# Side-chain swaps in a minibinder for tubulin-specific chaperone A

The target is tubulin-specific chaperone A from Oryza meyeriana var. granulata.

Target sequence: MVGTIRVDELQKEVEDLQAAKSKVEKEFKALKSFVKEKAILSSSQTLAVMKSLCPQVEIQAVDEGFAETCSEEQALALMDEAQGAATALVDNLEV

Starting binder sequence: SETEELLEFFDYLIELLEEAIKEAEKEPDDPIAKQLIEFLEVLIKITEFFKEMIKKRPPSPEQIKLLREWAENVEEIAEFLANN

Modelled complex:
């Protein structure tokens, strides 16, 4: 009878661990979804703000003779950095 | 003024982003944490850039709305990461 009692205790421990694992997996999936969604939104909002603040900034090129400041070159560099960092983060979260 | 309030919000945002970076630095060998730190550092650079732009030229009401929406999204990211 002792072996039967021990098996019941182990079965409950397995069930408790499986429930804990399922809860952690659900929480991690929610975390990943939140970060992906907010990183994507951050990149698109950054672009919208940059275009509004620097109306001559183009994603592809800034080839006209501007340059009261170097801010437009800095804006393009920051947008490229933001898109790259957000993309890398999203890609890592999916793995 | 609205511009001054936005500048103060940006200063708060930078502090919050730095706190999120410190939290991520607790796991320095985690590749996800490394990517997250890089992302948060870029957000700090962008926040500083926006501060300089609106100091040089006060933003229009439409620009204030865009900046506020951007900042609120960044605040959500930073608060989530600093608390989780």
């Amino acid at each position: 009878m002792v072996g039967t009692i021990r098996v019941d205790e182990l079965q409950k421990e397995v069930e408790d661990l499986q429930a804990a694992k399922s809860k952690v997996e659900k929480e991690f999936k929610a975390l990943k979804s939140f970060v992906k969604e907010k990183a994507i939104l951050s990149s698109s909002q950054t672009l919208a703000v940059m275009k509004s603040l620097c109306p001559q900034v183009e994603i592809q090129a800034v080839d006209e003779g501007f340059a009261e400041t170097c801010s437009e070159e800095q804006a393009l560099a920051l947008m490229d950095e933001a898109q790259g960092a957000a993309t890398a983060l999203v890609d890592n979260l999916e793995v | 003024s609205e511009t001054e309030e936005l500048l103060e919000f940006f200063d708060y945002l930078i502090e919050l982003l730095e706190e999120a970076i410190k939290e991520a630095e607790k796991e320095p060998d985690d590749p996800i944490a490394k990517q997250l730190i890089e992302f948060l550092e870029v957000l700090i650079k962008i926040t500083e850039f926006f501060k300089e732009m609106i100091k040089k030229r006060p933003p229009s009401p439409e620009q204030i709305k865009l900046l506020r929406e951007w900042a609120e999204n960044v605040e959500e990211i930073a608060e989530f990461l600093a608390n989780n």

Every structure and binding outcome here comes from computation, and none from experiment.

## Lys56 to Arg and Ile77 to Val

What happens with arginine at binder position 56 and valine at 77?

The pair is predicted to impair binding, so the starting design remains the current lead. Ile77, on helix 3, rests against target Lys38, while Lys56, on helix 2, has no lasting partner. Valine may be too short to fill that space, but the variant cannot be placed reliably on the target.

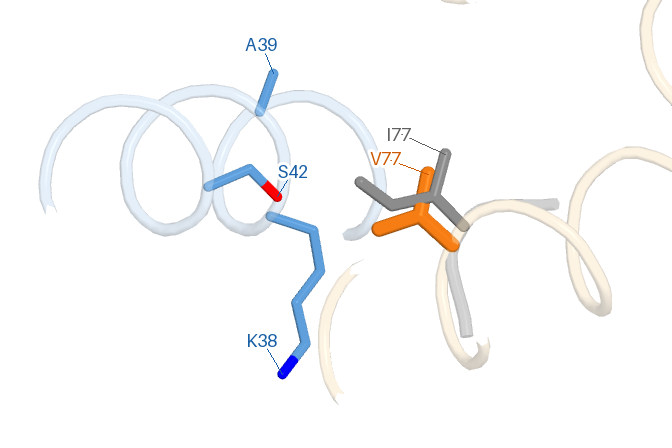
Ile77 to Val, with the old side chain in gray, the new one in orange, and target Lys38, Ala39 and Ser42 in blue. These views use one predicted model apiece and draw its polar contacts as dashes; the text goes by what most predictions agree on, which may be fewer bonds.

## Phe50 to Met and Lys56 to Ser

How does helix 2 fare with methionine at 50 and serine at 56?

This variant underperforms in silico and is dropped. The ring of Phe50 lies against the target's hydrophobic Val49, Met50 and Leu53. A flexible methionine may cover that patch less well, though the new binding arrangement is uncertain and the serine could also matter.

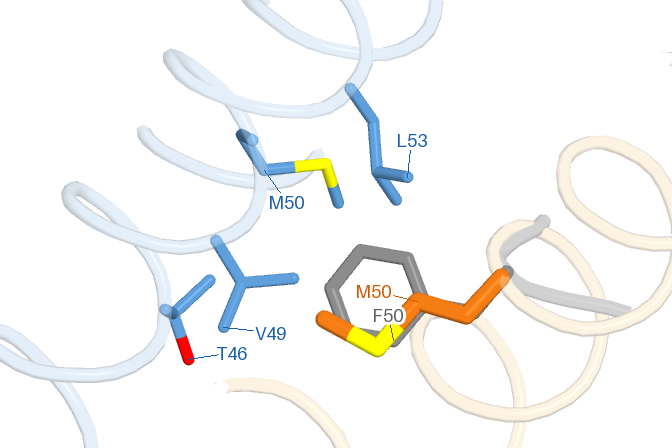
Phe50 to Met beside target Thr46, Val49, Met50 and Leu53.

## Leu36 to Asp and Phe80 to Met

What if Leu36 on helix 2 becomes aspartate and Phe80 on helix 3 becomes methionine?

The swaps are expected to reduce affinity, and neither is kept. In the current lead, Leu36 meets target Leu89, and Phe80 meets target Leu31 and Phe34. A charge beside a leucine is plausibly costly, but no dependable model of the complex shows which swap is responsible.

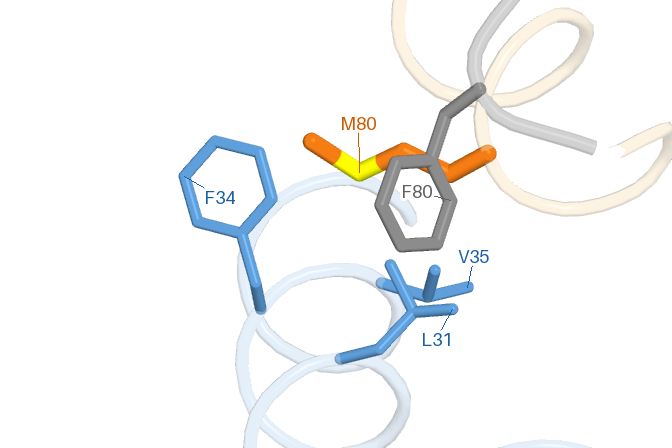
Phe80 to Met near target Leu31, Phe34 and Val35.

## Phe50 to Met and Asn73 to Gln

What comes of pairing methionine at 50 with glutamine at 73?

The calculation disfavors this combination, leaving the current lead unchanged. Asn73, on helix 3, hydrogen-bonds to the backbone of target Lys38 and touches target Leu41. Glutamine's extra length could upset that geometry, although the variant's position is unresolved. Both variants lacking the Phe50 ring fall behind, which suggests that it matters without proving so.

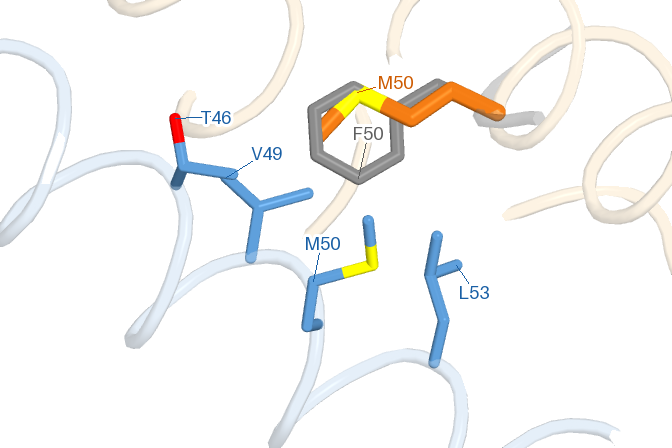
Phe50 to Met, drawn with target Thr46, Val49, Met50 and Leu53.

## Asn73 to Tyr

What does tyrosine at 73 do on its own?

The variant is expected to be a weaker binder and is set aside. Its contacts cannot be assigned with confidence. A bulky ring probably cannot reproduce the short reach of the asparagine amide to the backbone of target Lys38.

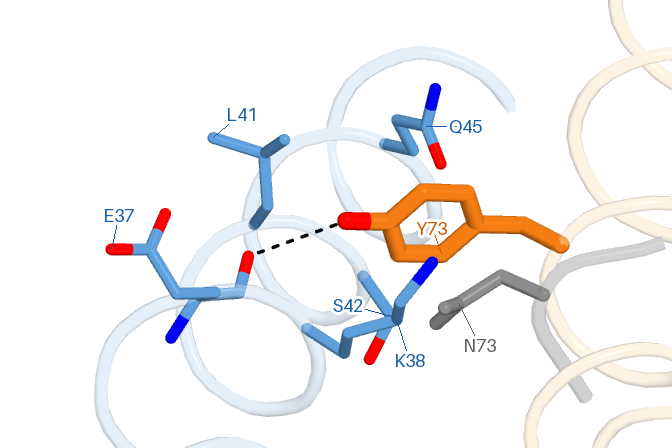
Asn73 to Tyr among target Glu37, Lys38, Leu41, Ser42 and Gln45.

## Ile77 to Leu

Does it matter if Ile77 becomes its isomer, leucine?

Yes, the swap is predicted to improve binding, and this variant becomes the current lead. Leucine keeps the contact with target Lys38 and also reaches target Val35. Branching farther from the backbone may place its methyl groups better, and leucine generally suits helices.

Nearby, binder Asn73 gains a further hydrogen bond to target Lys38, and binder Glu76 settles against that same lysine. On helix 2, binder Gln35 picks up target Ala88.

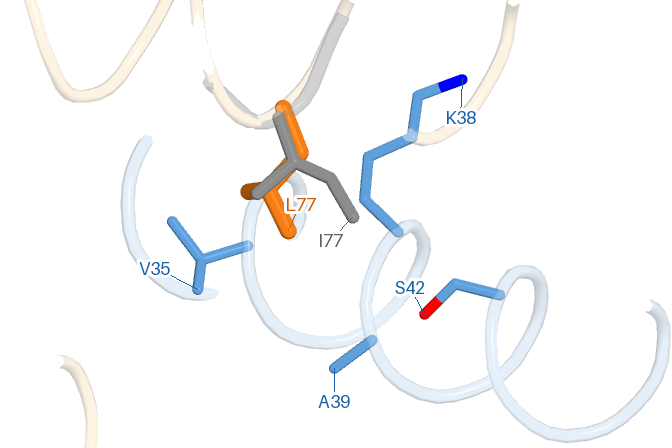
Ile77 to Leu with target Val35, Lys38, Ala39 and Ser42.

## Lys45 to Arg and Leu67 to Ile

How do two conservative swaps fare, arginine at 45 on helix 2 and isoleucine at 67 on helix 3?

Together they outperform the current lead in silico, and both are carried forward. Arginine preserves the salt bridge to target Glu81 but gives up lysine's contact with target Leu78. Ile67 touches target Val49, as leucine does, and adds target Leu53. Either the broader hydrophobic coverage or arginine's ability to pair with a carboxylate could explain the gain.

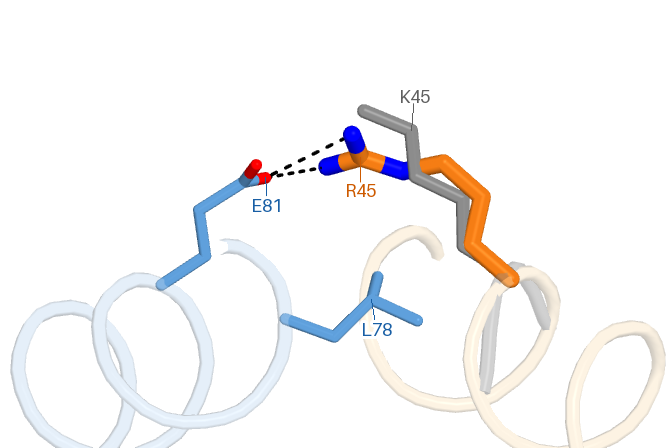
Lys45 to Arg beside target Leu78 and Glu81.

## Val42 to Tyr and Met53 to Leu

What is the effect of tyrosine at 42 and leucine at 53, both on helix 2?

Affinity is expected to fall, so the current lead stands. Tyr42 retains valine's contacts with target Glu81 and Ala82 and adds Ala85. The new leucine stays against target Leu53 and adds Cys70. Binder Gln35 trades target Leu89 for a hydrogen bond and packing with Asn92. These changes are mostly gains and do not explain the outcome.

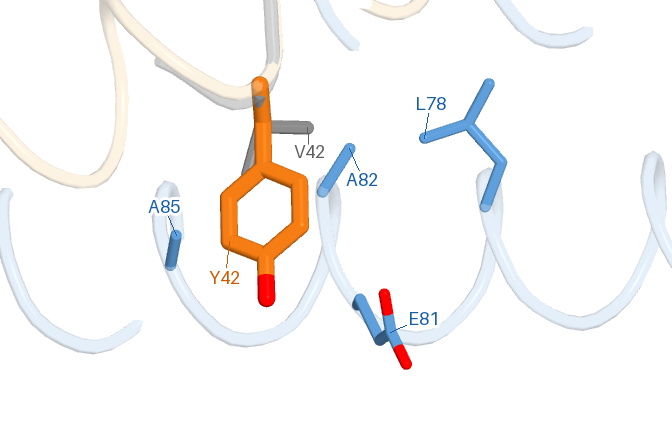
Val42 to Tyr near target Leu78, Glu81, Ala82 and Ala85.

## Phe49 to Ile and Phe80 to Trp

What if Phe49 shrinks to isoleucine while Phe80 grows to tryptophan?

This is predicted to impair binding severely, and both swaps are discarded. Phe49, on helix 2, nestles among target Met50, Cys54, Ser71, Gln74, Ala75 and Leu78, while Phe80 covers target Leu31, Phe34 and Val35. Isoleucine may underfill the first site, or tryptophan may crowd the second. No trustworthy structure emerges to distinguish the two.

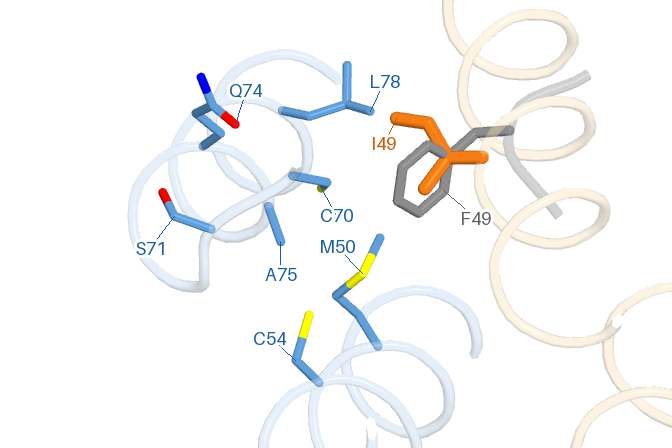
Phe49 to Ile amid target Met50, Cys54, Cys70, Ser71, Gln74, Ala75 and Leu78.

## Phe49 to Gln, Leu66 to Lys and Asn73 to Gln

How does the binder respond to glutamines at 49 and 73, with lysine at 66?

The variant underperforms by a wide margin in silico and is not retained. Of the ring's former partners, Gln49 holds only target Leu78. Gln73 still hydrogen-bonds to target Lys38 but loses the bond to its backbone, and binder Glu69 loses a backbone hydrogen bond to target Gln45. Position 66, on helix 3, only grazes the target either way. Lost packing at 49 seems the likeliest cause, though it is not isolated.

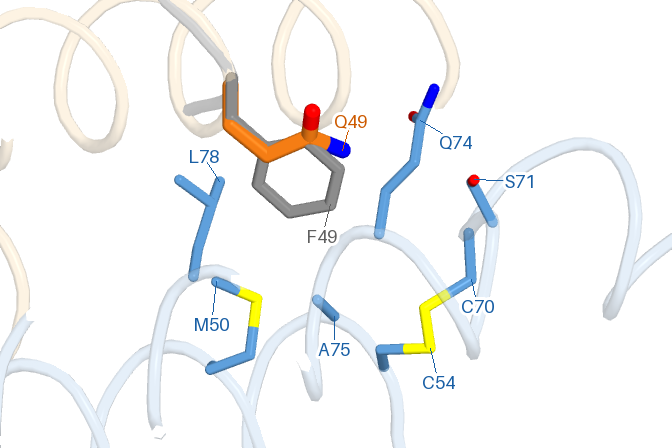
Phe49 to Gln with target Met50, Cys54, Cys70, Ser71, Gln74, Ala75 and Leu78.

## Phe39 to His and Phe49 to Trp

What about different rings on helix 2, histidine at 39 and tryptophan at 49?

They are strongly disfavored by the calculation, so both phenylalanines stay. His39 keeps target Ala39, Ala86 and Leu89 but loses Ala85, and its polar ring may suit this nonpolar surface poorly. Trp49 gains target Leu53 while losing Cys54, Ser71 and Gln74, suggesting that the larger ring sits differently. Aromatic character alone appears insufficient at one or both sites.

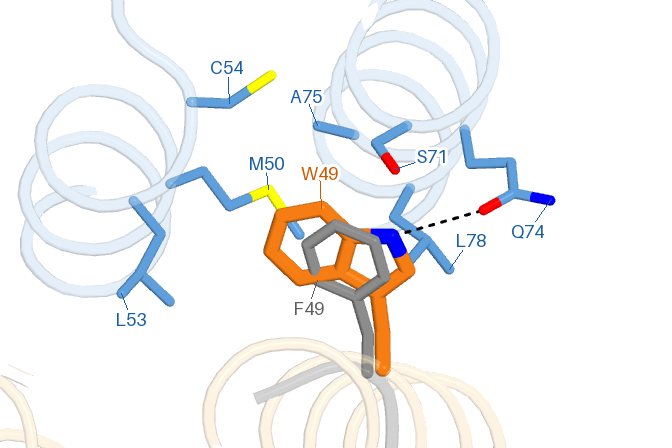
Phe49 to Trp among target Met50, Leu53, Cys54, Ser71, Gln74, Ala75 and Leu78.

## Leu36 to Phe, Gln63 to Ile and Leu77 to Ser

What follows from phenylalanine at 36, isoleucine at 63 and serine at 77?

The result is expected to be a much weaker binder and goes no further. Gln63, on helix 3, hydrogen-bonds to the side chain and backbone of target Ser52, which an isoleucine side chain cannot do. Serine lacks the bulk that Leu77 sets against target Val35 and Lys38, and Phe36 enlarges the residue facing target Leu89. With the variant's placement unclear, any of these could contribute.

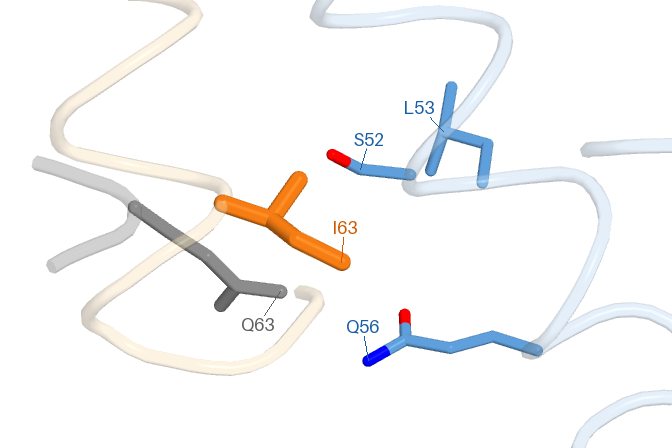
Gln63 to Ile beside target Ser52, Leu53 and Gln56.

## Ile46 to Val and Met53 to Ile

Where do valine at 46 and isoleucine at 53, both on helix 2, leave the design?

They are expected to enhance affinity, and the variant takes over as the current lead. The smaller Val46 still meets target Thr46 and Leu78. Ile53 keeps target Leu53 and adds Cys70. Binder Ile54 now reaches target Leu53 and binder Leu66 closes on target Ala48 and Val49, although binder Phe39 loses target Leu89.

The helices may be seating more snugly. Target Cys70 alone is a doubtful explanation, since leucine at 53 also reaches it in a disfavored variant.

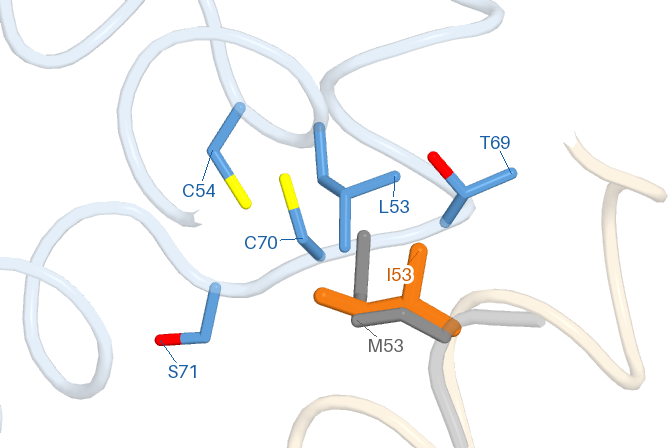
Met53 to Ile near target Leu53, Cys54, Thr69, Cys70 and Ser71.

## Glu69 to Ser and Leu77 to Gln

How does helix 3 take serine at 69 and glutamine at 77?

A large drop in affinity is predicted, and the current lead holds. Ser69 forms a hydrogen bond with target Gln45, which glutamate only brushes. However, Gln77 keeps target Lys38 without reaching Val35, and binder Asn73 loses its bond to that lysine's backbone. This fits the earlier hints that position 77 needs leucine's hydrophobic reach, though Ser69 may share the cost.

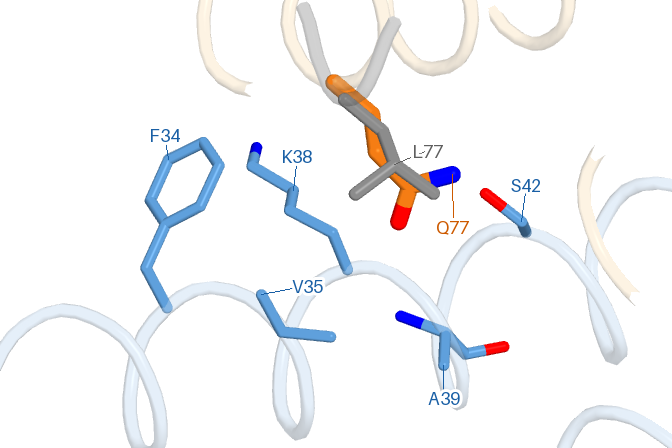
Leu77 to Gln with target Phe34, Val35, Lys38, Ala39 and Ser42.

## Leu16 to Val, Gln35 to Ala and Phe80 to Glu

What happens with a swap on each helix, giving valine at 16, alanine at 35 and glutamate at 80?

The calculation favors this variant, which becomes the current lead. Position 16 makes no sustained contact before or after. Ala35 gives up target Ala88 and a hydrogen bond to Asn92, lying instead against Leu89 and Asn92. Glu80 keeps target Phe34 but loses Leu31 and Val35.

Elsewhere, binder Ile32 reaches target Asn92 and binder Phe39 regains target Leu89. Binder Asn73 exchanges its bond to the backbone of target Lys38 for one to Gln45. A small residue at 35 may let helix 2 approach more closely, but no single swap can be credited.

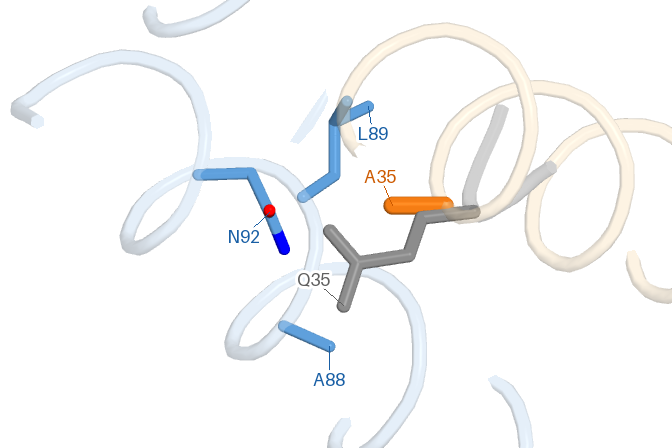
Gln35 to Ala beside target Ala88, Leu89 and Asn92.

## Ala35 to Ile and Glu38 to Leu

What does a more hydrophobic helix 2 bring, with isoleucine at 35 and leucine at 38?

The pair is predicted to impair binding and is not adopted. Ile35 adds target Ala88 to alanine's contacts with Leu89 and Asn92. Glu38 skims target Ala85, whereas Leu38 finds no consistent partner. The contacts offer no clear cause, though an exposed leucine or extra bulk at 35 might be unfavorable.

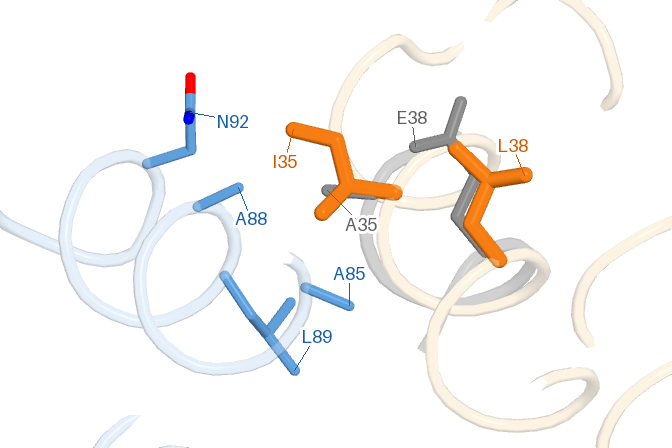
Ala35 to Ile and Glu38 to Leu near target Ala85, Ala88, Leu89 and Asn92.

## The swaps taken together

Which design comes out ahead?

The best carries Leu16 to Val, Gln35 to Ala, Lys45 to Arg, Ile46 to Val, Met53 to Ile, Leu67 to Ile, Ile77 to Leu and Phe80 to Glu. It is expected to be a far stronger binder than the starting design, and its interface is modelled with confidence.

Final binder sequence: SETEELLEFFDYLIEVLEEAIKEAEKEPDDPIAKALIEFLEVLIRVTEFFKEIIKKRPPSPEQIKLIREWAENVEELAEELANN

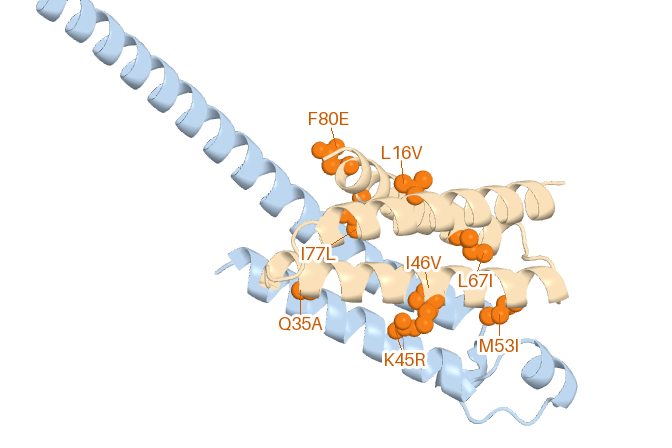
The whole final complex, with the target in pale blue, the binder in pale orange and side chains that differ from the start as orange spheres.

What does this target want from a binder?

The predictions favor a closely fitted hydrophobic face on helices 2 and 3. On helix 2, Phe39 covers target Ala39, Ala85, Ala86 and Leu89, Phe49 sits among target Met50, Cys54, Gln74, Ala75 and Leu78, and Phe50 meets target Val49, Met50 and Leu53. On helix 3, Trp70, which is never varied, lies against target Thr46 and hydrogen-bonds to it. Leucine at 77, reaching target Val35, is the only gain traced to a single swap.

Polar partners complete the modelled interface: binder Arg45 with target Glu81, Gln63 with target Ser52, and Asn73 and Glu76 with target Lys38. Alanine at 35, valine at 46 and isoleucine at 53 and 67 are favored in combination with other swaps, and position 80 need not be aromatic.

The calculations argue against replacing the phenylalanines at 39, 49 and 50, enlarging Asn73, or making position 77 small or polar, although most of that evidence comes from combined swaps. They also caution against adding bulk at 35 or 42, where variants gain contacts yet are predicted to bind more weakly.